The target is a monooxygenase from Mesorhizobium.

Target sequence: MLTALLFRFPFPGPWGKELTEAARGLARDIATEPGLVWKIWLEDQAAGHAGGIYLFENAADAERYREKHERRLSAMRLSGVTANAFCVNSELSVLTMAGAALEYDPEKWEPVFGKDHAPIRR

Starting minibinder: DPEAVFETPEFKSLPPADRFNLRAARANAASGDPGQQAMYRDYIRSLERDARRSPLARTLLRMARQF

In silico complex, binder last:
Amino acid sequence: MLTALLFRFPFPGPWGKELTEAARGLARDIATEPGLVWKIWLEDQAAGHAGGIYLFENAADAERYREKHERRLSAMRLSGVTANAFCVNSELSVLTMAGAALEYDPEKWEPVFGKDHAPIRR
Amino acid sequence: DPEAVFETPEFKSLPPADRFNLRAARANAASGDPGQQAMYRDYIRSLERDARRSPLARTLLRMARQF
Repeated sequence: MLTALLFRFPFPGPWGKELTEAARGLARDIATEPGLVWKIWLEDQAAGHAGGIYLFENAADAERYREKHERRLSAMRLSGVTANAFCVNSELSVLTMAGAALEYDPEKWEPVFGKDHAPIRR
Repeated sequence: DPEAVFETPEFKSLPPADRFNLRAARANAASGDPGQQAMYRDYIRSLERDARRSPLARTLLRMARQF
């Protein structure tokens, strides 16, 4: 069953483009995580927090990653981490999806995650 | 004590991105995970390239090699 994982933690920076450059290697490593479908990277500079929303193919992969990433954040001396896993209600989630971000059929069109792409498909 | 560098005024005066990268490098160096070890080695190599022309890169390299 699809599993969502929500991380949030106090974070002293960097932010924006500086974070993008500093964390690019980490992002590439996370992209190879078993069972990861996608991650949305989150920043709240005003509150001094960072986090992420992850979608995993199953709960076991999400739990393994949760432990790995909590350990990584602790080793970076980031405390106050919250990380919670949720089962995805797929029927409801599909009804609120804009476009075909989780659908891929190369014979029909070339979907892109997110909402950057012009929606002239099928 | 590899962690001692993080308490120094020299570290605390670094740009925020460099402080983040040094913390990440320490965590990666101490990890048993191959991907994290590779990220540490990549960081060291990038600092070695930059150290030829950058006093900041030389300082970062000196710190990161202790990990």

Every structure and binding outcome described here comes from computation, not from experiment.

What does isoleucine in place of Ala27 do in the binder's third helix? Predicted binding is reduced relative to the starting design. The alanine rests against the target's Ala75, whereas the variant has no reliably modelled binding position. A branched side chain may be too bulky for so close an approach.

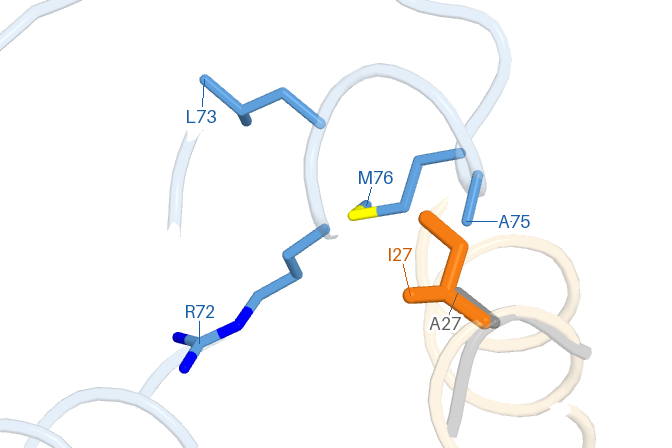
Isoleucine (orange) in place of Ala27 (gray), overlaid on the earlier pose, with target residues Arg72, Ala75 and Met76 in blue. Here and below, any dashes link polar atoms that lie close in one sampled model; the discussion ignores those that don't recur across predictions.

How does isoleucine in place of Phe20, in the same helix, compare? This variant is expected to be a weaker binder. The phenylalanine ring covers a nonpolar target patch made of Phe11, Pro14, Ala22, Ala23 and Met76. With isoleucine the docking is uncertain, perhaps because a shorter side chain cannot span that patch.

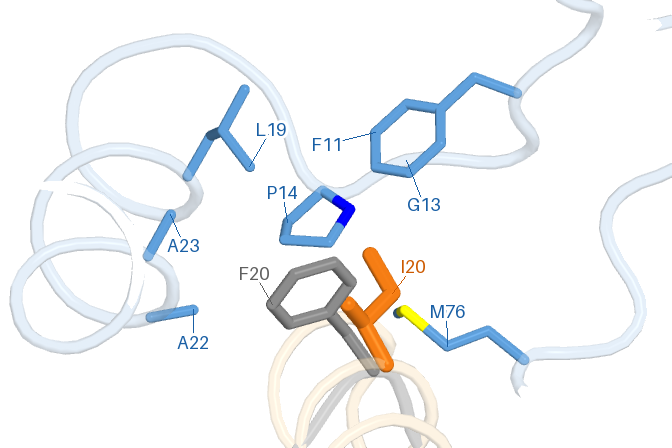
Isoleucine in place of Phe20, overlaid on the earlier pose, near target Phe11, Pro14 and Met76.

And isoleucine in place of Ala24, one turn along? It scores below the starting design. The alanine touches the target's Met76, but the variant cannot be placed with confidence. Isoleucine branches right beside the backbone, which may be awkward at this helical site.

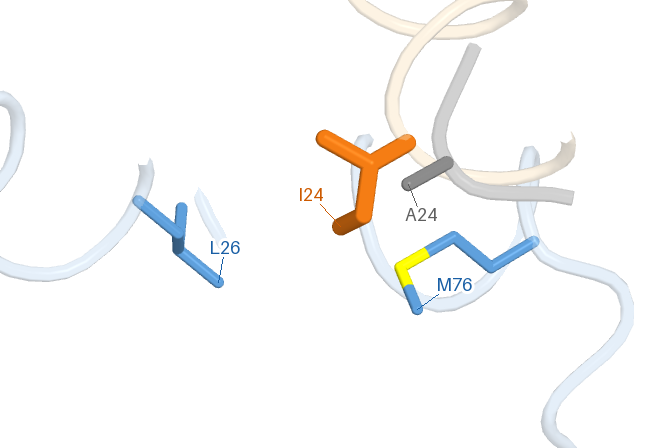
Isoleucine in place of Ala24, with target Leu26 and Met76.

What follows from valine in place of Gln36, in the binder's fourth helix? The mutation is expected to reduce affinity. The glutamine only grazes the target's Lys68 and Arg72, and no dependable complex emerges with valine. Such light contacts do not explain the loss, though a polar residue may suit these charged neighbours better.

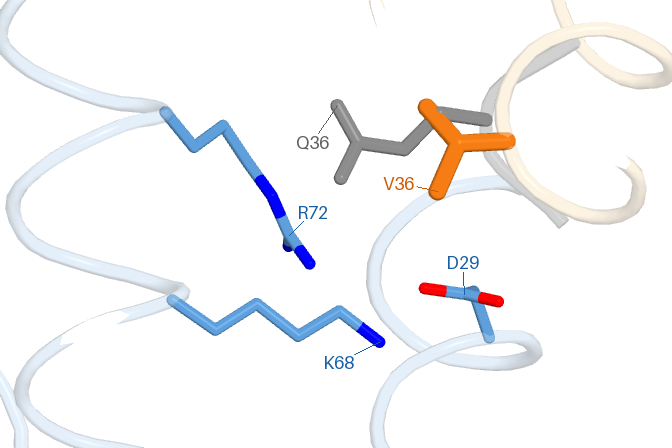
Valine in place of Gln36, overlaid on the earlier pose, beside target Asp29, Lys68 and Arg72.

How does the fourth helix take arginine in place of Met39? The result is a predicted loss. Methionine lies against the target's Leu26 and Asp29. Arginine could in principle pair with the aspartate, but the variant's position is unresolved, suggesting that nonpolar contact with the leucine matters more.

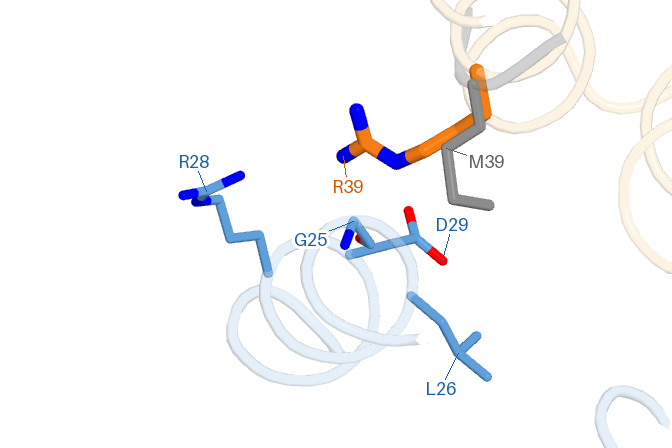
Arginine in place of Met39, overlaid on the earlier pose, near target Leu26 and Asp29.

What about methionine in place of the binder's Phe20? Predicted binding is reduced, and the model offers no trustworthy arrangement of the pair. Methionine is hydrophobic, but its flexible chain probably makes a poor substitute for a flat ring between the target's Pro14 and Met76.

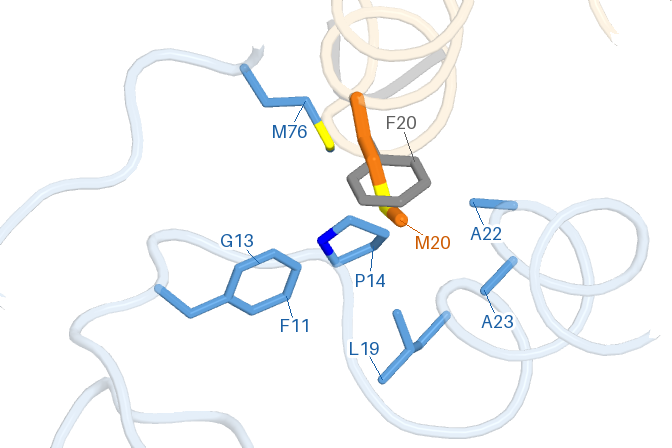
Methionine in place of Phe20, with target Phe11, Pro14, Ala22, Ala23 and Met76.

Does methionine in place of the binder's Ala27 make a difference? It is expected to give a weaker binder. Alanine's contact with the target's Ala75 gives way to an uncertain placement. Since an unbranched chain also fares poorly, size seems a likelier problem here than branching.

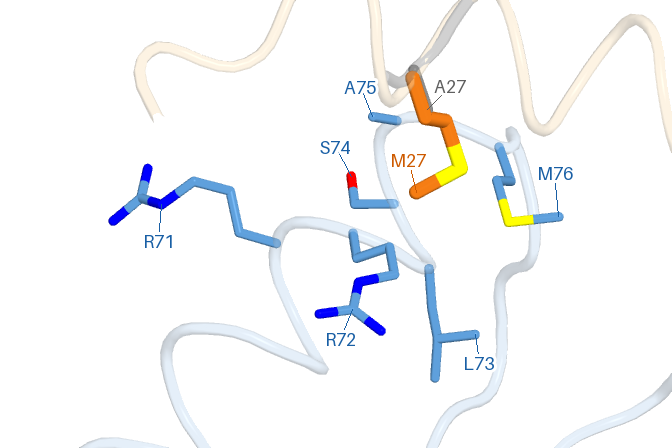
Methionine in place of Ala27, overlaid on the earlier pose, by target Arg72, Ala75 and Met76.

What if that position has glutamate in place of Ala27? This variant also scores below the starting design, which remains the current lead. The target's Arg72 is nearby, but there is no convincing complex to support a salt bridge. The spot against the target's Ala75 may be too tight for glutamate.

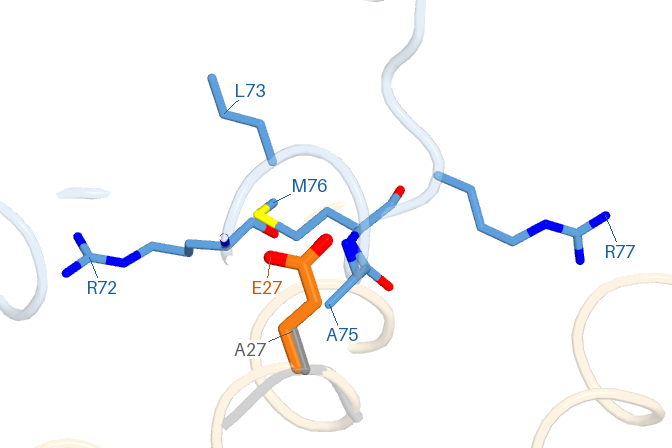
Glutamate in place of Ala27, overlaid on the earlier pose, near target Arg72, Ala75 and Arg77.

What comes of aspartate in place of Glu3, in the binder's first helix? Predicted binding is improved, and this variant becomes the current lead. Glutamate forms a salt bridge with the target's Arg77, which the shorter aspartate hardly reaches. Meanwhile the binder's Phe20 gains contact with target Leu19, and the binder's Arg23 hydrogen-bonds to the backbone of target Met76. Binder Ala17 and Arg23 lose their packing against target Pro14 and Arg77, respectively. The benefit may be indirect, with the shorter acid letting the third helix settle differently.

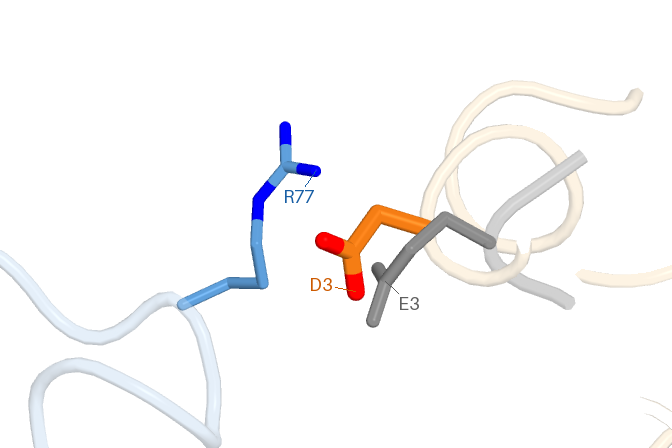
Aspartate in place of Glu3, with target Arg77.

With Asp3 carried forward, how does leucine in place of the binder's Gln36 fare? It scores far below the current lead. Glutamine's touch on the target's Lys68 and Arg72 is faint, and the leucine variant has no well-defined docking. Leucine suits helices better than valine does, so lost polarity is a plausible common cause, though the contacts cannot establish it.

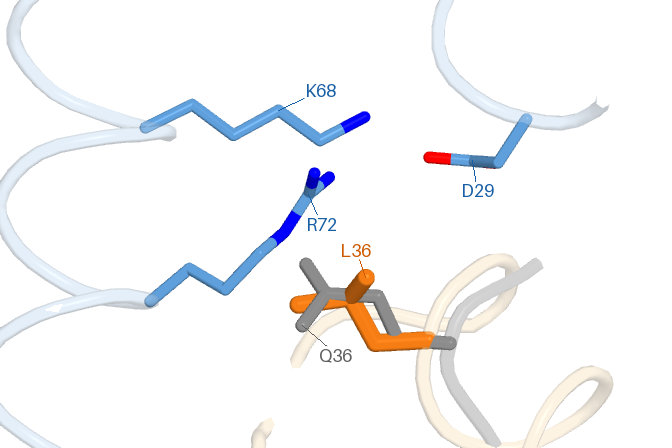
Leucine in place of Gln36, with target Asp29, Lys68 and Arg72.

What is the effect of arginine in place of the binder's Ala27? There is a large predicted loss. Where alanine meets the target's Ala75, arginine yields no credible fit. Nonpolar, acidic and basic replacements all rank below alanine, which points to a lack of room.

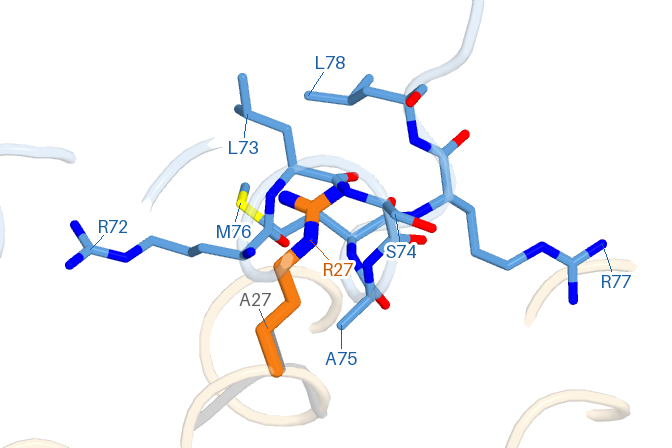
Arginine in place of Ala27, overlaid on the earlier pose, beside target Arg72, Ala75 and Arg77.

How does the binder respond to tryptophan in place of Phe20? It is expected to be a much weaker binder. Phenylalanine fits a target patch that now includes Leu19, while the tryptophan variant's placement is doubtful. Aromatic character alone seems insufficient, and the patch appears to favor phenylalanine's particular size and shape.

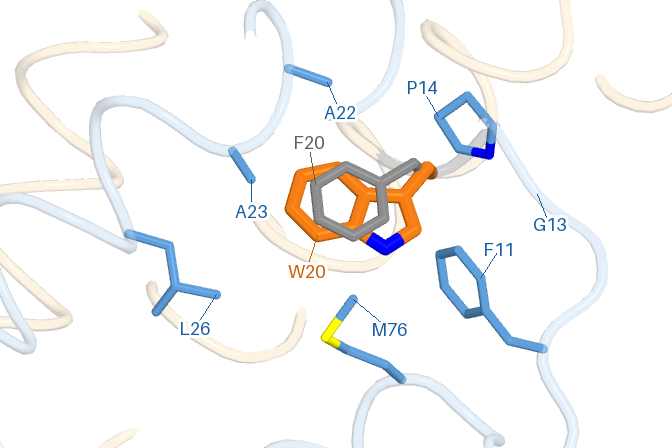
Tryptophan in place of Phe20, with target Phe11, Pro14, Leu26 and Met76.

What happens with leucine in place of the binder's Ala24? The mutation is expected to enhance affinity greatly, and it joins Asp3 in the current lead. In the previous lead, alanine only brushes the target's Met76, whereas leucine nestles against both Met76 and Leu26. Binder Ala27 also picks up contact with target Arg72, and binder Met39 with target Leu26. Leucine probably fills a hydrophobic gap. Its branch lies farther from the backbone than isoleucine's, which may explain their opposite outcomes, although the isoleucine variant still has Glu3.

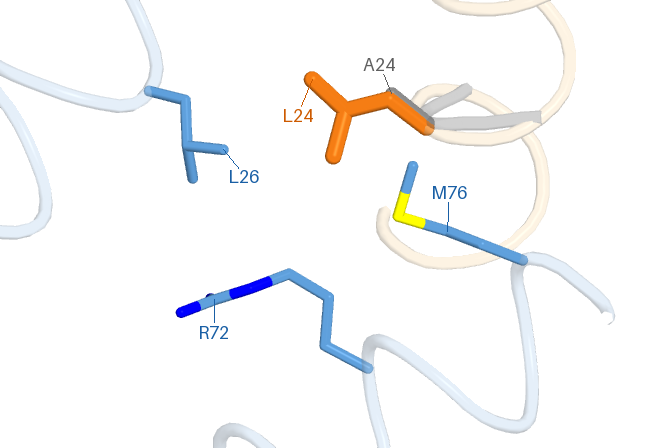
Leucine in place of Ala24, with target Leu26, Arg72 and Met76.

Where does methionine in place of Arg26, in the binder's third helix, rank? Predicted binding is essentially unchanged, and the current lead keeps arginine. That arginine skims the target's Ala75, while methionine leans on the target's Arg77. The new contact apparently adds little overall.

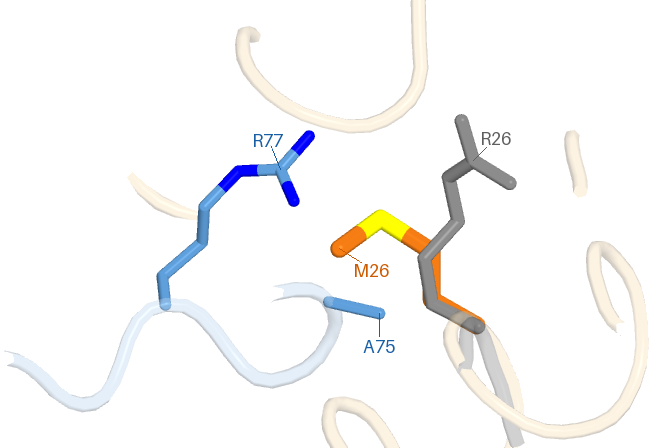
Methionine in place of Arg26, with target Ala75 and Arg77.

What does lysine in place of Pro16 bring, early in the same helix? It is expected to reduce affinity, so proline stays. Both residues contact the target's Pro14, and lysine adds a hydrogen bond to the backbone of target Pro12. The contacts alone do not account for the loss, but proline's rigidity may be worth more than a bond made by a flexible residue.

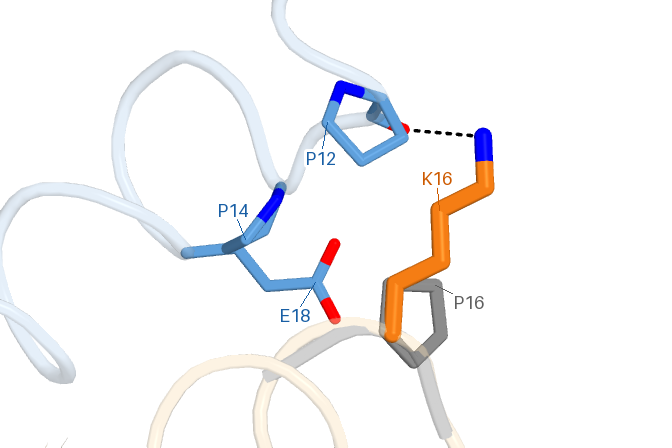
Lysine in place of Pro16, with target Pro12, Pro14 and Glu18.

And isoleucine in place of Phe6, in the binder's first helix? Predicted binding is sharply reduced. Phenylalanine lies against the target's Arg77, but isoleucine makes no consistent target contact, and the binder docks differently. Aromatic rings often pair well with arginine's flat charged group, so this contact may help orient the binder.

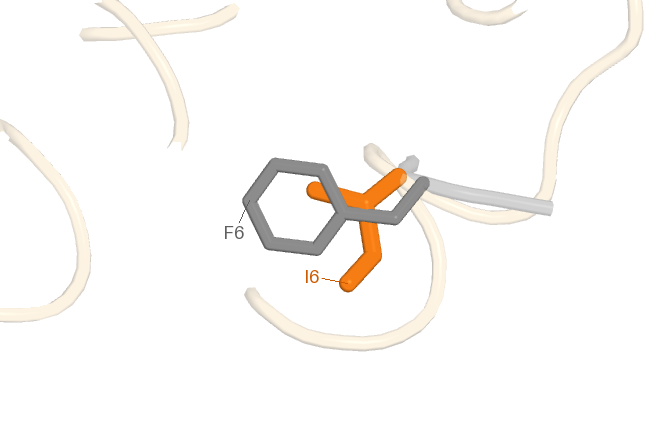
Isoleucine in place of Phe6, with the earlier binder overlaid on the variant's pose and no target residue near enough to draw.

How does phenylalanine in place of the binder's Leu24 compare? It scores far below the current lead. The ring still contacts the target's Leu26 and Met76, but binder Phe20 loses target Leu19, binder Met39 loses target Leu26, and the salt bridge from binder Asp33 to target Lys68 disappears. The ring probably overfills the space that leucine fits, disturbing the rest of the interface.

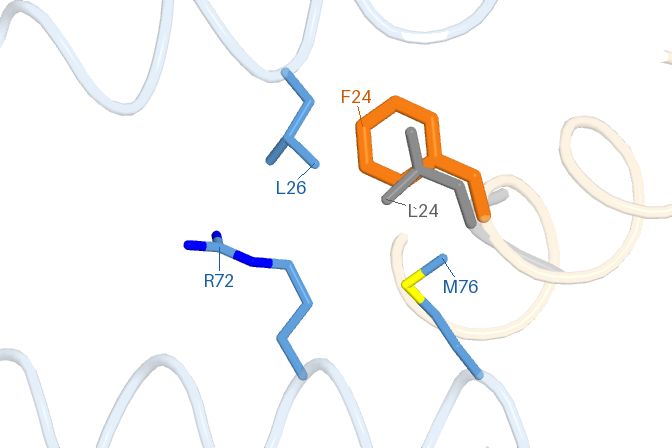
Phenylalanine in place of Leu24, with target Leu26, Arg72 and Met76.

What results from serine in place of Thr8, in a binder loop? Predicted binding is about the same, and threonine is retained. Neither residue keeps in contact with the target, which is consistent with so mild a substitution having little effect.

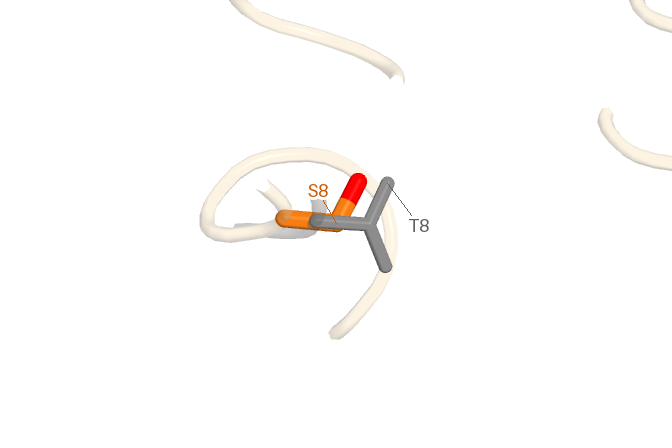
Serine in place of Thr8, with no target residue near enough to draw.

Which design ranks highest overall? It is the variant with aspartate in place of Glu3 and leucine in place of Ala24. Its interface is modelled with confidence, and it is expected to be a much stronger binder than the starting design.

Its sequence: DPDAVFETPEFKSLPPADRFNLRLARANAASGDPGQQAMYRDYIRSLERDARRSPLARTLLRMARQF

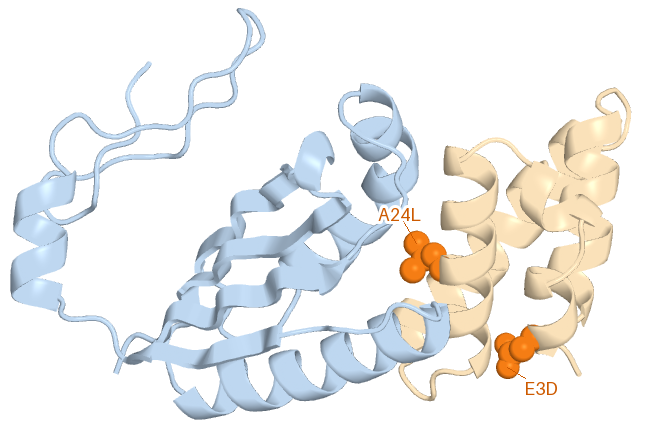
The whole complex, with the target pale blue, the binder pale orange, and the binder's Asp3 and Leu24 side chains as orange spheres.

What, then, does this target want from a binder? The predictions favor a closely fitted hydrophobic face on the binder's third helix. Phenylalanine at position 20 covers the target's Phe11, Pro14, Leu19, Ala22, Ala23 and Met76. Leucine at 24 bridges target Leu26 and Met76, and a small alanine at 27 sits against target Arg72 and Ala75. Around this core, proline at 16 meets target Pro14, methionine at 39 meets target Leu26 and Asp29, and phenylalanine at 6 meets target Arg77.

Among the binder's polar residues, the predictions prefer aspartate to glutamate at 3, and glutamine to valine or leucine at 36. The modelled complex also has salt bridges from binder Glu7 and Asp33 to target Arg77 and Lys68, respectively, and a hydrogen bond from binder Arg23 to the backbone of target Met76, though no variant tests these alone. The predictions argue against enlarging position 27, putting isoleucine or phenylalanine at 24, replacing the phenylalanines at 6 and 20, and introducing a long basic side chain at 16 or 39.